The target is tail completion protein gp17, from Enterobacteriaceae.

Target sequence: MTEADIYLPLSGLAGGQVYPYVAPLSPDGNVSISPPWLVFSLPQENSADVFCGAAESMTTIQIDVYALTVDDARELRRLAIDALTTLGITEIRKYQDYEPDSRLYRSTFEASITW

Starting nanobody, numbered sequentially along the chain: QVQLQESGGGLVQPGGSLRLSCAASGRSISNFAASWFRQAPGKEREFVATASPNGDIKFYADSVQGRFTVSRDNAKNTVYLQMNSLKPEDTAVYYCAIIEAISTFSSTEYWGQGTQVTVSS

Predicted complex (target, then binder):
């Protein structure tokens, strides 16, 4: 399970503004693109050793959607969840907040993939 | 509205190199993610490489990492796959695919017809 497996299903969302870990930054450190955009990450991967059999791996994924309205942010998150269903995501947890400095809504979900 | 044509496939010996091209027509593809897939006989189509619209972000399948390089020349409306250190296991039909974001919430896919790459001694 790699970044490519997450990127490809999402790559058509948000007008194609889909990035691993961090959105593009200008030299002053501000995000250089206009919302909406989507950031994905793989913050944790665990391998479970089972008895003398095959090892099982679990990857946690996190998707953050940034948009000017909460409705757009939520809809993009829903579409991102739908796009990742073919990977067998489970344990979906959703979060919603607002970033005052950038004046953007952030809709987030985390999920698990066993592979 | 976008037509894709792959070229550059052929027969090559193990350890050899090929460069595949995917020429787009109908519209500029500079705003679209571009990907390469391959399909060997009797197998499912598998991901090979992708490049983001401006080419800043590139991903590769583990099986080709370090040997293949995806690139794009948006002025020529063309996507490339440089394949080095080719192995018999790389034998497949290689397809170019473009993912067009039509709106904030929707996209569509365009696929080429494929080009055959055969690696054998």
């Amino acid at each position: 399970m790699t970044e490519a497996d997450i990127y490809l299903p999402l790559s058509g969302l948000a007008g194609g503004q889909v990035y691993p870990y961090v959105a593009p930054l200008s030299p002053d450190g501000n995000v250089s693109i206009s919302p909406p955009w989507l950031v994905f990450s793989l913050p944790q991967e665990n391998s479970a050793d089972v008895f003398c059999g095959a090892a099982e791996s679990m990857t946690t994924i996190q998707i953050d959607v940034y948009a000017l309205t909460v409705d757009d942010a939520r809809e993009l998150r829903r579409l991102a969840i739908d796009a990742l269903t073919t990977l067998g995501i489970t344990e979906i947890r959703k979060y919603q907040d607002y970033e005052p400095d950038s004046r953007l809504y952030r809709s987030t979900f985390e999920a698990s993939i066993t592979w | 509205q976008v037509q894709l044509q792959e070229s550059g496939g052929g027969l090559v010996q193990p350890g050899g190199s090929l460069r595949l091209s995917c020429a787009a027509s109908g519209r500029s593809i500079s705003n679209f993610a571009a990907s390469w897939f391959r399909q060997a006989p009797g197998k499912e189509r598998e991901f090979v490489a992708t490049a983001s619209p401006n080419g800043d972000i590139k991903f590769y399948a583990d099986s080709v990492q370090g040997r293949f390089t995806v690139s794009r020349d948006n002025a020529k409306n063309t996507v490339y796959l440089q394949m080095n250190s080719l192995k018999p296991e790389d034998t497949a039909v290689y397809y170019c695919a473009i993912i067009e974001a039509i709106s904030t919430f929707s996209s569509t896919e365009y696929w080429g017809q494929g080009t055959q790459v055969t690696v054998s001694s």

All structures and effects on binding described here were computed, and none was measured.

Round 1 made the edit Thr104Ile in the nanobody's CDR3, where threonine lay against the target's Leu76 and formed a backbone-to-backbone hydrogen bond with its Ala14. Predicted binding was stronger, and this design became the template for subsequent edits. Isoleucine kept the bond and traded Leu76 for packing against Ala14 and Pro36, nonpolar loop residues that probably suit a hydrocarbon side chain better than a hydroxyl.

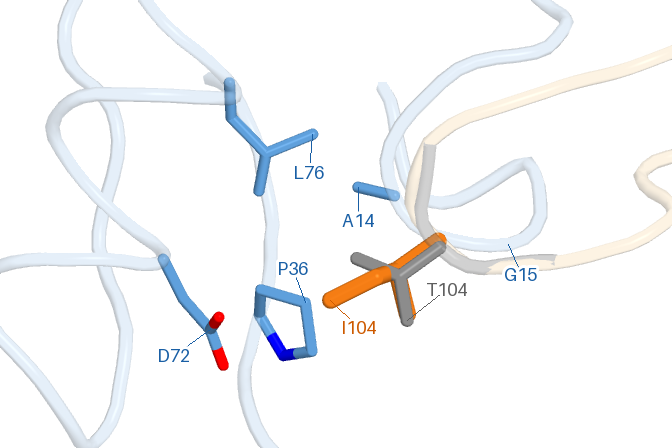
Thr104Ile near Ala14, Pro36 and Leu76, with the old side chain gray, the new one orange and target residues blue. Here and below, any dashes link polar atoms that lie close in one sampled model; the text follows the consensus of the predictions, so the two can differ.

Round 2 tried Thr50Tyr in CDR2, where threonine rested on the target's helical Tyr7 and Leu8. Predicted affinity decreased sharply. The model found no reliable binding arrangement, perhaps because a ring could not fit so close to the helix.

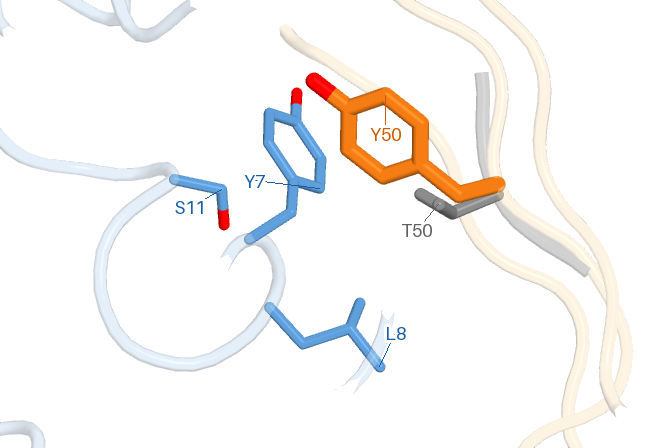
Thr50Tyr overlaid on the template's pose, beside target Tyr7, Leu8 and Ser11.

Round 3 combined Phe59Trp in CDR2 with Ala101Leu in CDR3. The phenylalanine had touched the target's Glu3, Ala4, Tyr7, Pro20 and Phe40, and the alanine its Gly15. The pair was predicted to destabilize the complex greatly, and no dependable structure emerged. Either enlargement could have crowded the interface.

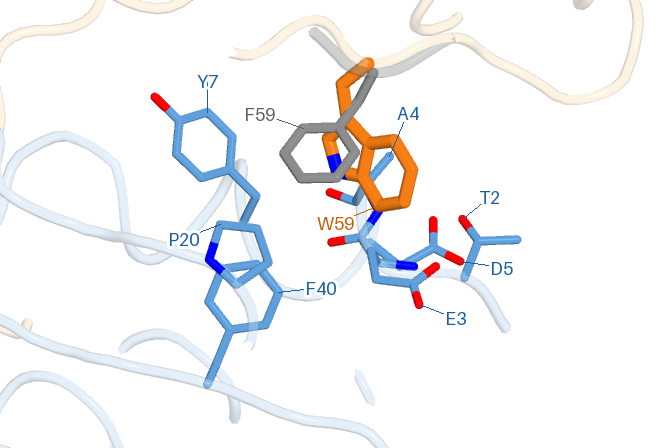
Phe59Trp superimposed on the template's pose, with target residues including Ala4, Tyr7 and Phe40.

In round 4, Ser52Trp and Ile57Val changed CDR2. The serine had grazed the target's Tyr7, while the isoleucine lay on its strand residues Tyr19 and Pro20. By the model, this variant was far less likely to bind, and its placement was uncertain. Added bulk at 52 or reduced packing at 57 might have been responsible.

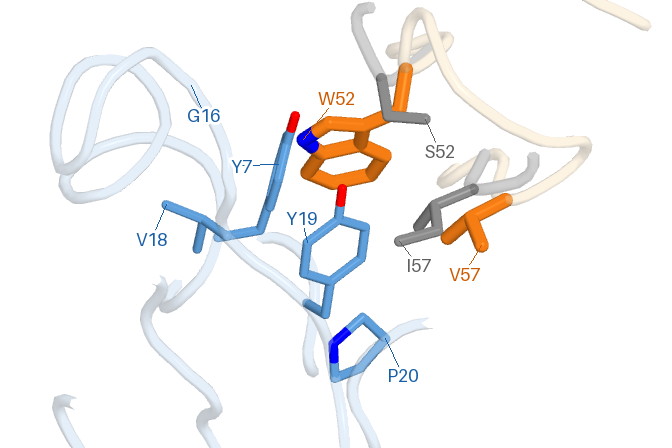
Ser52Trp and Ile57Val placed on the template's pose, near target Tyr7, Tyr19 and Pro20.

Round 5 paired Ile104Trp with Phe105Ser in CDR3. Isoleucine had packed against the target's Ala14 and Pro36, and phenylalanine against Asp72, Glu75, Leu76 and Leu79 of a target helix. Predicted binding was much weaker, with no trustworthy pose. Stripping the ring from the leucines was a plausible cause, although tryptophan may also have fitted poorly.

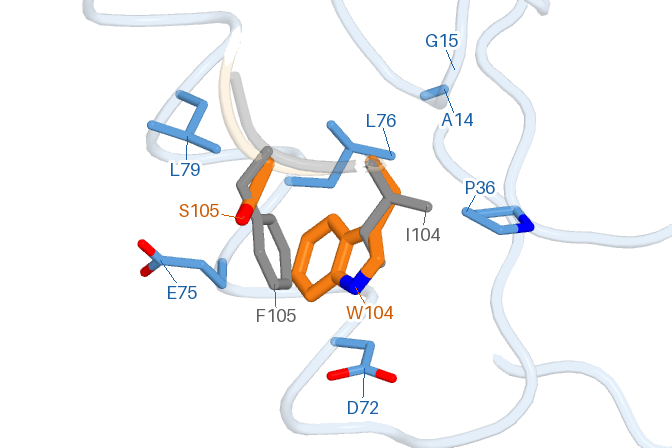
Ile104Trp and Phe105Ser with target residues including Ala14, Pro36, Leu76 and Leu79.

Round 6 brought together Thr50Val and Ser52Tyr, replacing the CDR2 threonine on the target's Tyr7 and Leu8 and the serine at the edge of Tyr7. The edits were predicted to diminish binding severely, leaving the geometry unresolved. Since valine is about the size of threonine, crowding by tyrosine seemed likelier, but loss of the threonine hydroxyl could not be excluded.

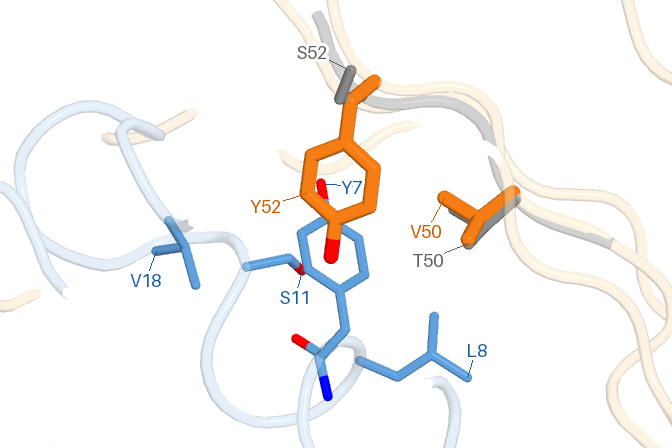
Thr50Val and Ser52Tyr overlaid on the template's pose, beside target Tyr7, Leu8 and Ser11.

Round 7 tested Phe59Ser, at the ring that spanned the target's Glu3, Ala4, Tyr7, Pro20 and Phe40. A large decrease in predicted affinity followed. No convincing complex was modelled, presumably because a small polar side chain could not cover this largely nonpolar patch.

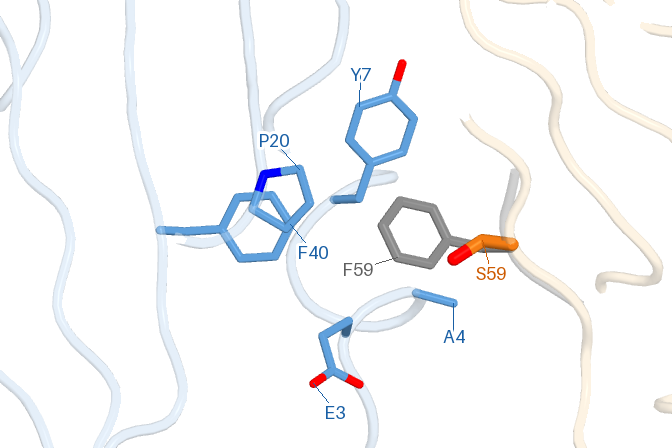
Phe59Ser set on the template's pose, facing target Glu3, Ala4, Tyr7, Pro20 and Phe40.

The edit in round 8 was Ile99Val, at a CDR3 residue that only brushed the target's Ser11 and Gly12. It was predicted to stabilize the complex and was carried into the template. Valine made the same faint contacts, while the binder's Ile104 gained packing on target Asp72 and its Phe59 lost touch with target Pro20. The shorter side chain may have let the loop settle differently, though the contacts offered no clear explanation.

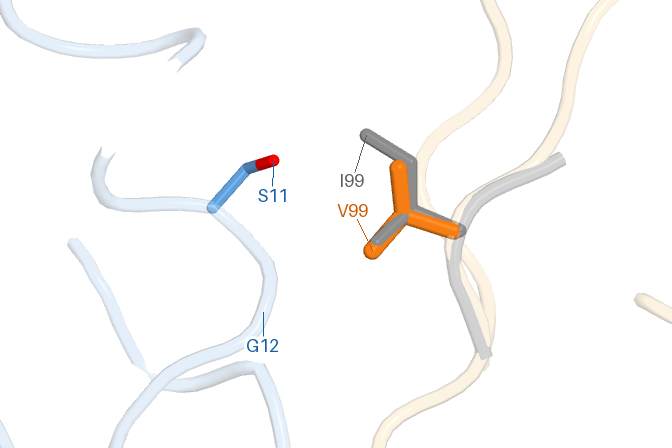
Ile99Val next to target Ser11 and Gly12.

Round 9 returned to the threonine lying on the target's Tyr7 and Leu8, with Thr50Asp. Predicted binding was far weaker, and the nanobody could not be placed with confidence. Aspartate is small, so the likely problem was the cost of burying a charge against nonpolar side chains.

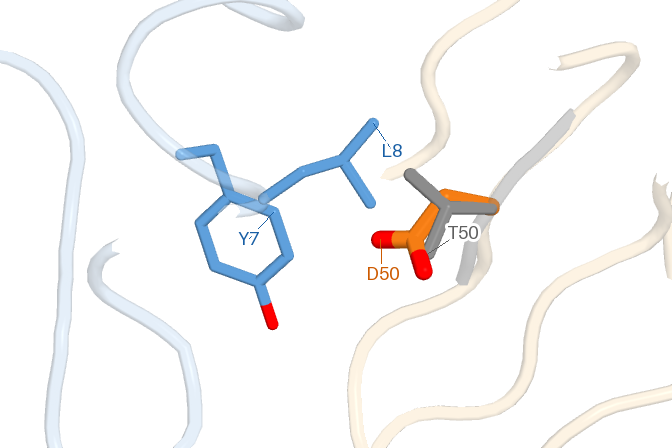
Thr50Asp superimposed on the template's pose, by target Tyr7 and Leu8.

Round 10 joined Ala33Leu in CDR1 to Phe59Tyr. The alanine had skimmed the target's Tyr7 and Ser11, and the phenylalanine now packed on its Glu3, Ala4 and Tyr7. The model rated this design much less likely to bind and gave it no settled pose. Leucine may have lacked room, or the added hydroxyl may have been poorly accommodated.

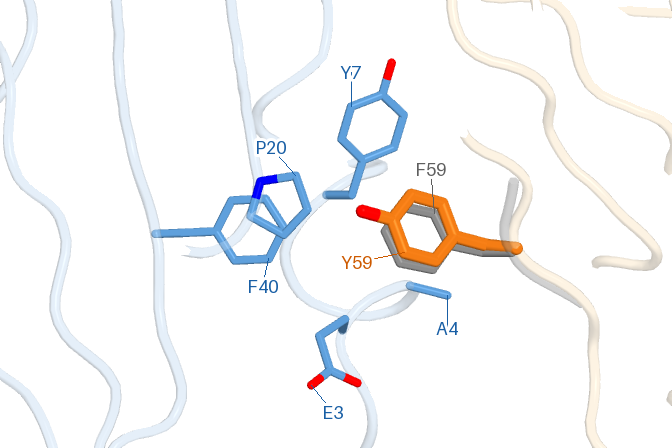
Phe59Tyr overlaid on the template's pose, among target Glu3, Ala4, Tyr7, Pro20 and Phe40.

In round 11, Ser35Asp replaced a CDR1 serine in slight contact with the target's Leu8. This was predicted to destabilize the complex severely. No reliable structure resulted, and a carboxylate beside leucine may again have shed water without finding a polar partner.

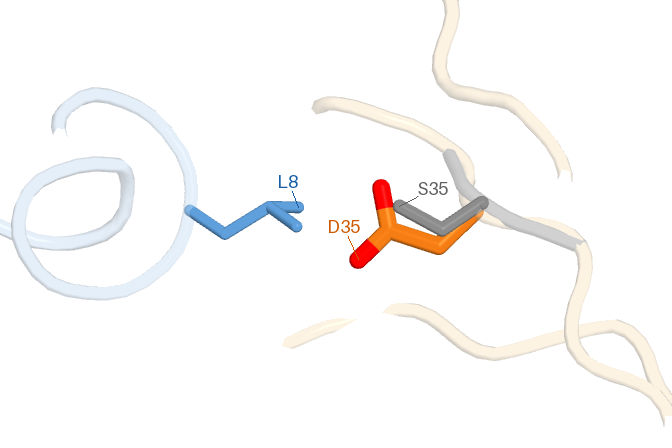
Ser35Asp placed on the template's pose, near target Leu8.

Round 12 made Phe59Ile, where the ring covered the target's Glu3, Ala4 and Tyr7. Predicted affinity decreased steeply. Isoleucine still reached Ala4 and Tyr7 but not Glu3, and the binder's Thr50 and Phe105 lost their packing on target Leu8 and Asp72, respectively. Hydrophobicity alone was apparently insufficient, and the broad, flat ring may have helped seat the whole nanobody.

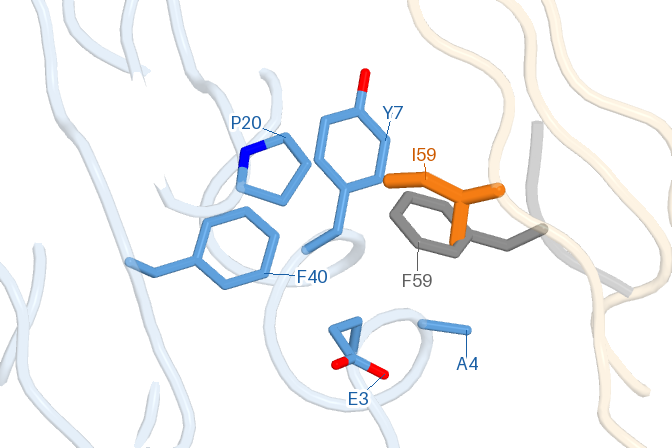
Phe59Ile with target Glu3, Ala4, Tyr7, Pro20 and Phe40.

Round 13 introduced Phe105Tyr at the CDR3 ring lying along the target's Asp72, Glu75, Leu76 and Leu79. The edit was predicted to diminish binding. Tyrosine hydrogen-bonded to Asp72 and kept the other contacts, and the binder's Phe59 regained target Pro20. The new bond perhaps failed to repay the cost of taking water from both polar groups.

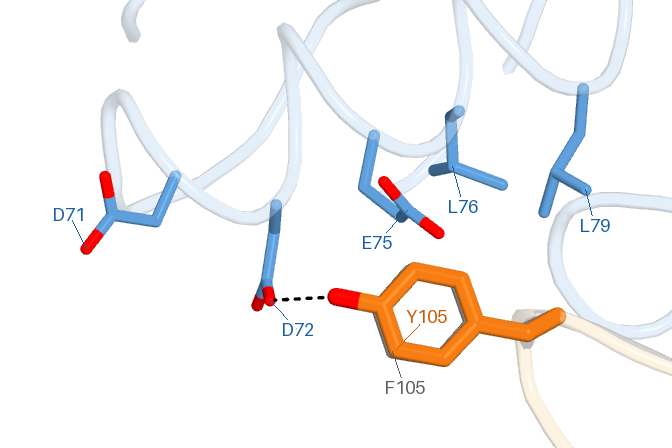
Phe105Tyr beside target Asp72, Glu75, Leu76 and Leu79.

Round 14 applied Ser52Trp alone, at the serine bordering the target's Tyr7. Predicted binding was much weaker, without a credible pose. Tryptophan therefore did not need the accompanying edit of round 4 to disrupt the model, which suggested too little space here for a large ring.

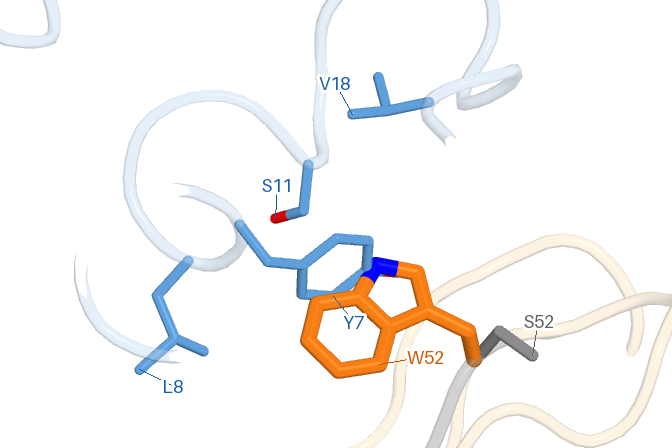
Ser52Trp set on the template's pose, near target Tyr7, Leu8, Ser11 and Val18.

Round 15 coupled Ser52Asn with Ala101Pro, changing the serine that grazed the target's Tyr7 and the alanine resting on its Gly15. Together they were predicted to boost binding, and both entered the template. Asparagine lightly touched Tyr7 and Tyr19, proline stayed on Gly15, and the binder's Phe59 recovered target Pro20. Proline may have stiffened CDR3, and asparagine may have filled a modest gap, but neither edit was tested alone.

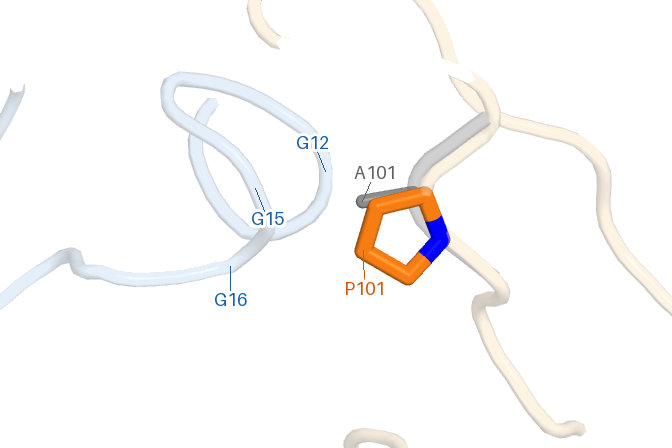
Ala101Pro beside target Gly12, Gly15 and Gly16.

Round 16 combined Phe59Glu and Ile104His. The phenylalanine had packed on the target's Glu3, Ala4, Tyr7 and Pro20, while the isoleucine met its Pro36 and Asp72 and retained the backbone bond to Ala14. Predicted affinity decreased greatly, and the binding mode was left uncertain. Both edits made nonpolar contact residues more polar, and glutamate may also have been repelled by Glu3.

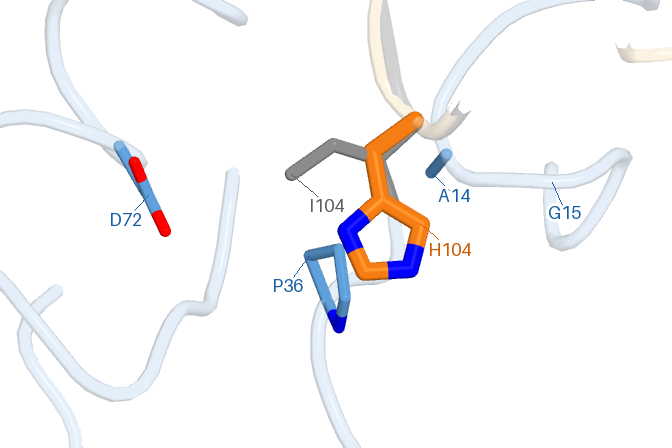
Ile104His with target Ala14, Gly15, Pro36 and Asp72.

Round 17 made Ala33Gly in CDR1 and Ser106Asp in CDR3, at residues in marginal contact with the target's Tyr7 and Gly12, respectively. Predicted binding was essentially unchanged, so the template was kept. Glycine had no persistent contact, aspartate stayed at the edge of Gly12, and the binder's Asn54 gained a hydrogen bond to target Tyr19. Either these peripheral changes mattered little or their effects cancelled.

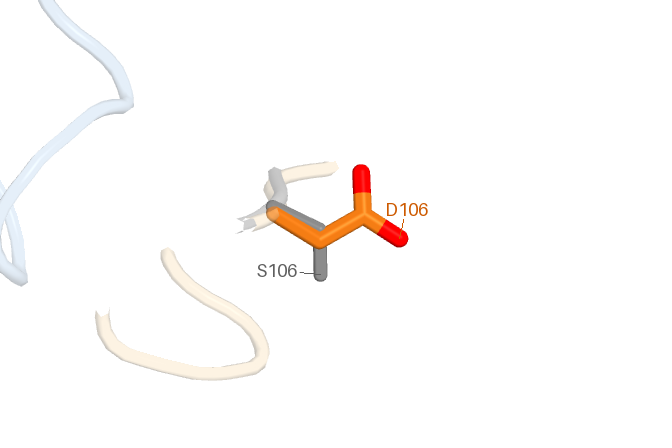
Ser106Asp, with no target residue near enough to be drawn.

The best design overall was the template from round 15, carrying Ser52Asn, Ile99Val, Ala101Pro and Thr104Ile. Its predicted binding was far stronger than that of the starting nanobody, and its interface was modelled with confidence.

Final sequence: QVQLQESGGGLVQPGGSLRLSCAASGRSISNFAASWFRQAPGKEREFVATANPNGDIKFYADSVQGRFTVSRDNAKNTVYLQMNSLKPEDTAVYYCAIVEPISIFSSTEYWGQGTQVTVSS

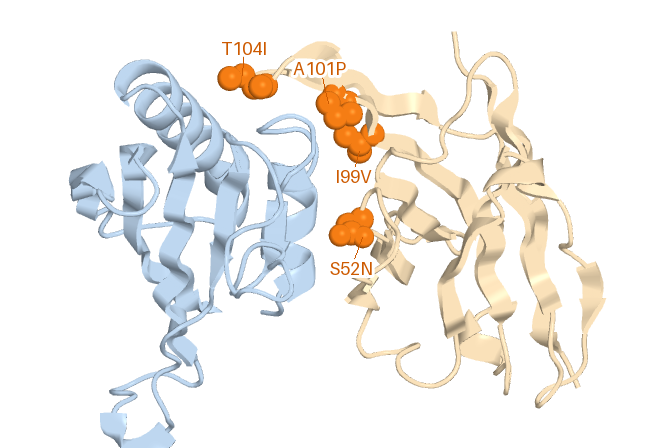
The whole final complex, with the target pale blue, the nanobody pale orange and side chains differing from the start as orange spheres.

Overall, the predictions favored close nonpolar packing on two helical patches of the target and the loops and strand nearby. At the patch around target Ala4, Tyr7 and Leu8, they favored phenylalanine at binder position 59 and the small, uncharged threonine at 50. The binder's framework Phe47 also covered Ala4 and Leu8, and its Ile57 lay on target Tyr19 and Pro20, though neither was probed alone. At the patch around target Leu76 and Leu79, phenylalanine was preferred to tyrosine at binder position 105. Beside it, position 104 favored isoleucine over threonine, packing on target Pro36 and Asp72 while its backbone bonded to Ala14. Compact residues suited the margins, with valine at binder position 99 and, as a pair, asparagine at 52 and proline at 101.

The predictions argued against large rings at binder positions 50 and 52, aspartate at 35 or 50 near target Leu8, and giving up the ring at 59. An extra hydrogen bond did not by itself improve predicted binding, and the gains came from modest edits that left the main aromatic contacts in place.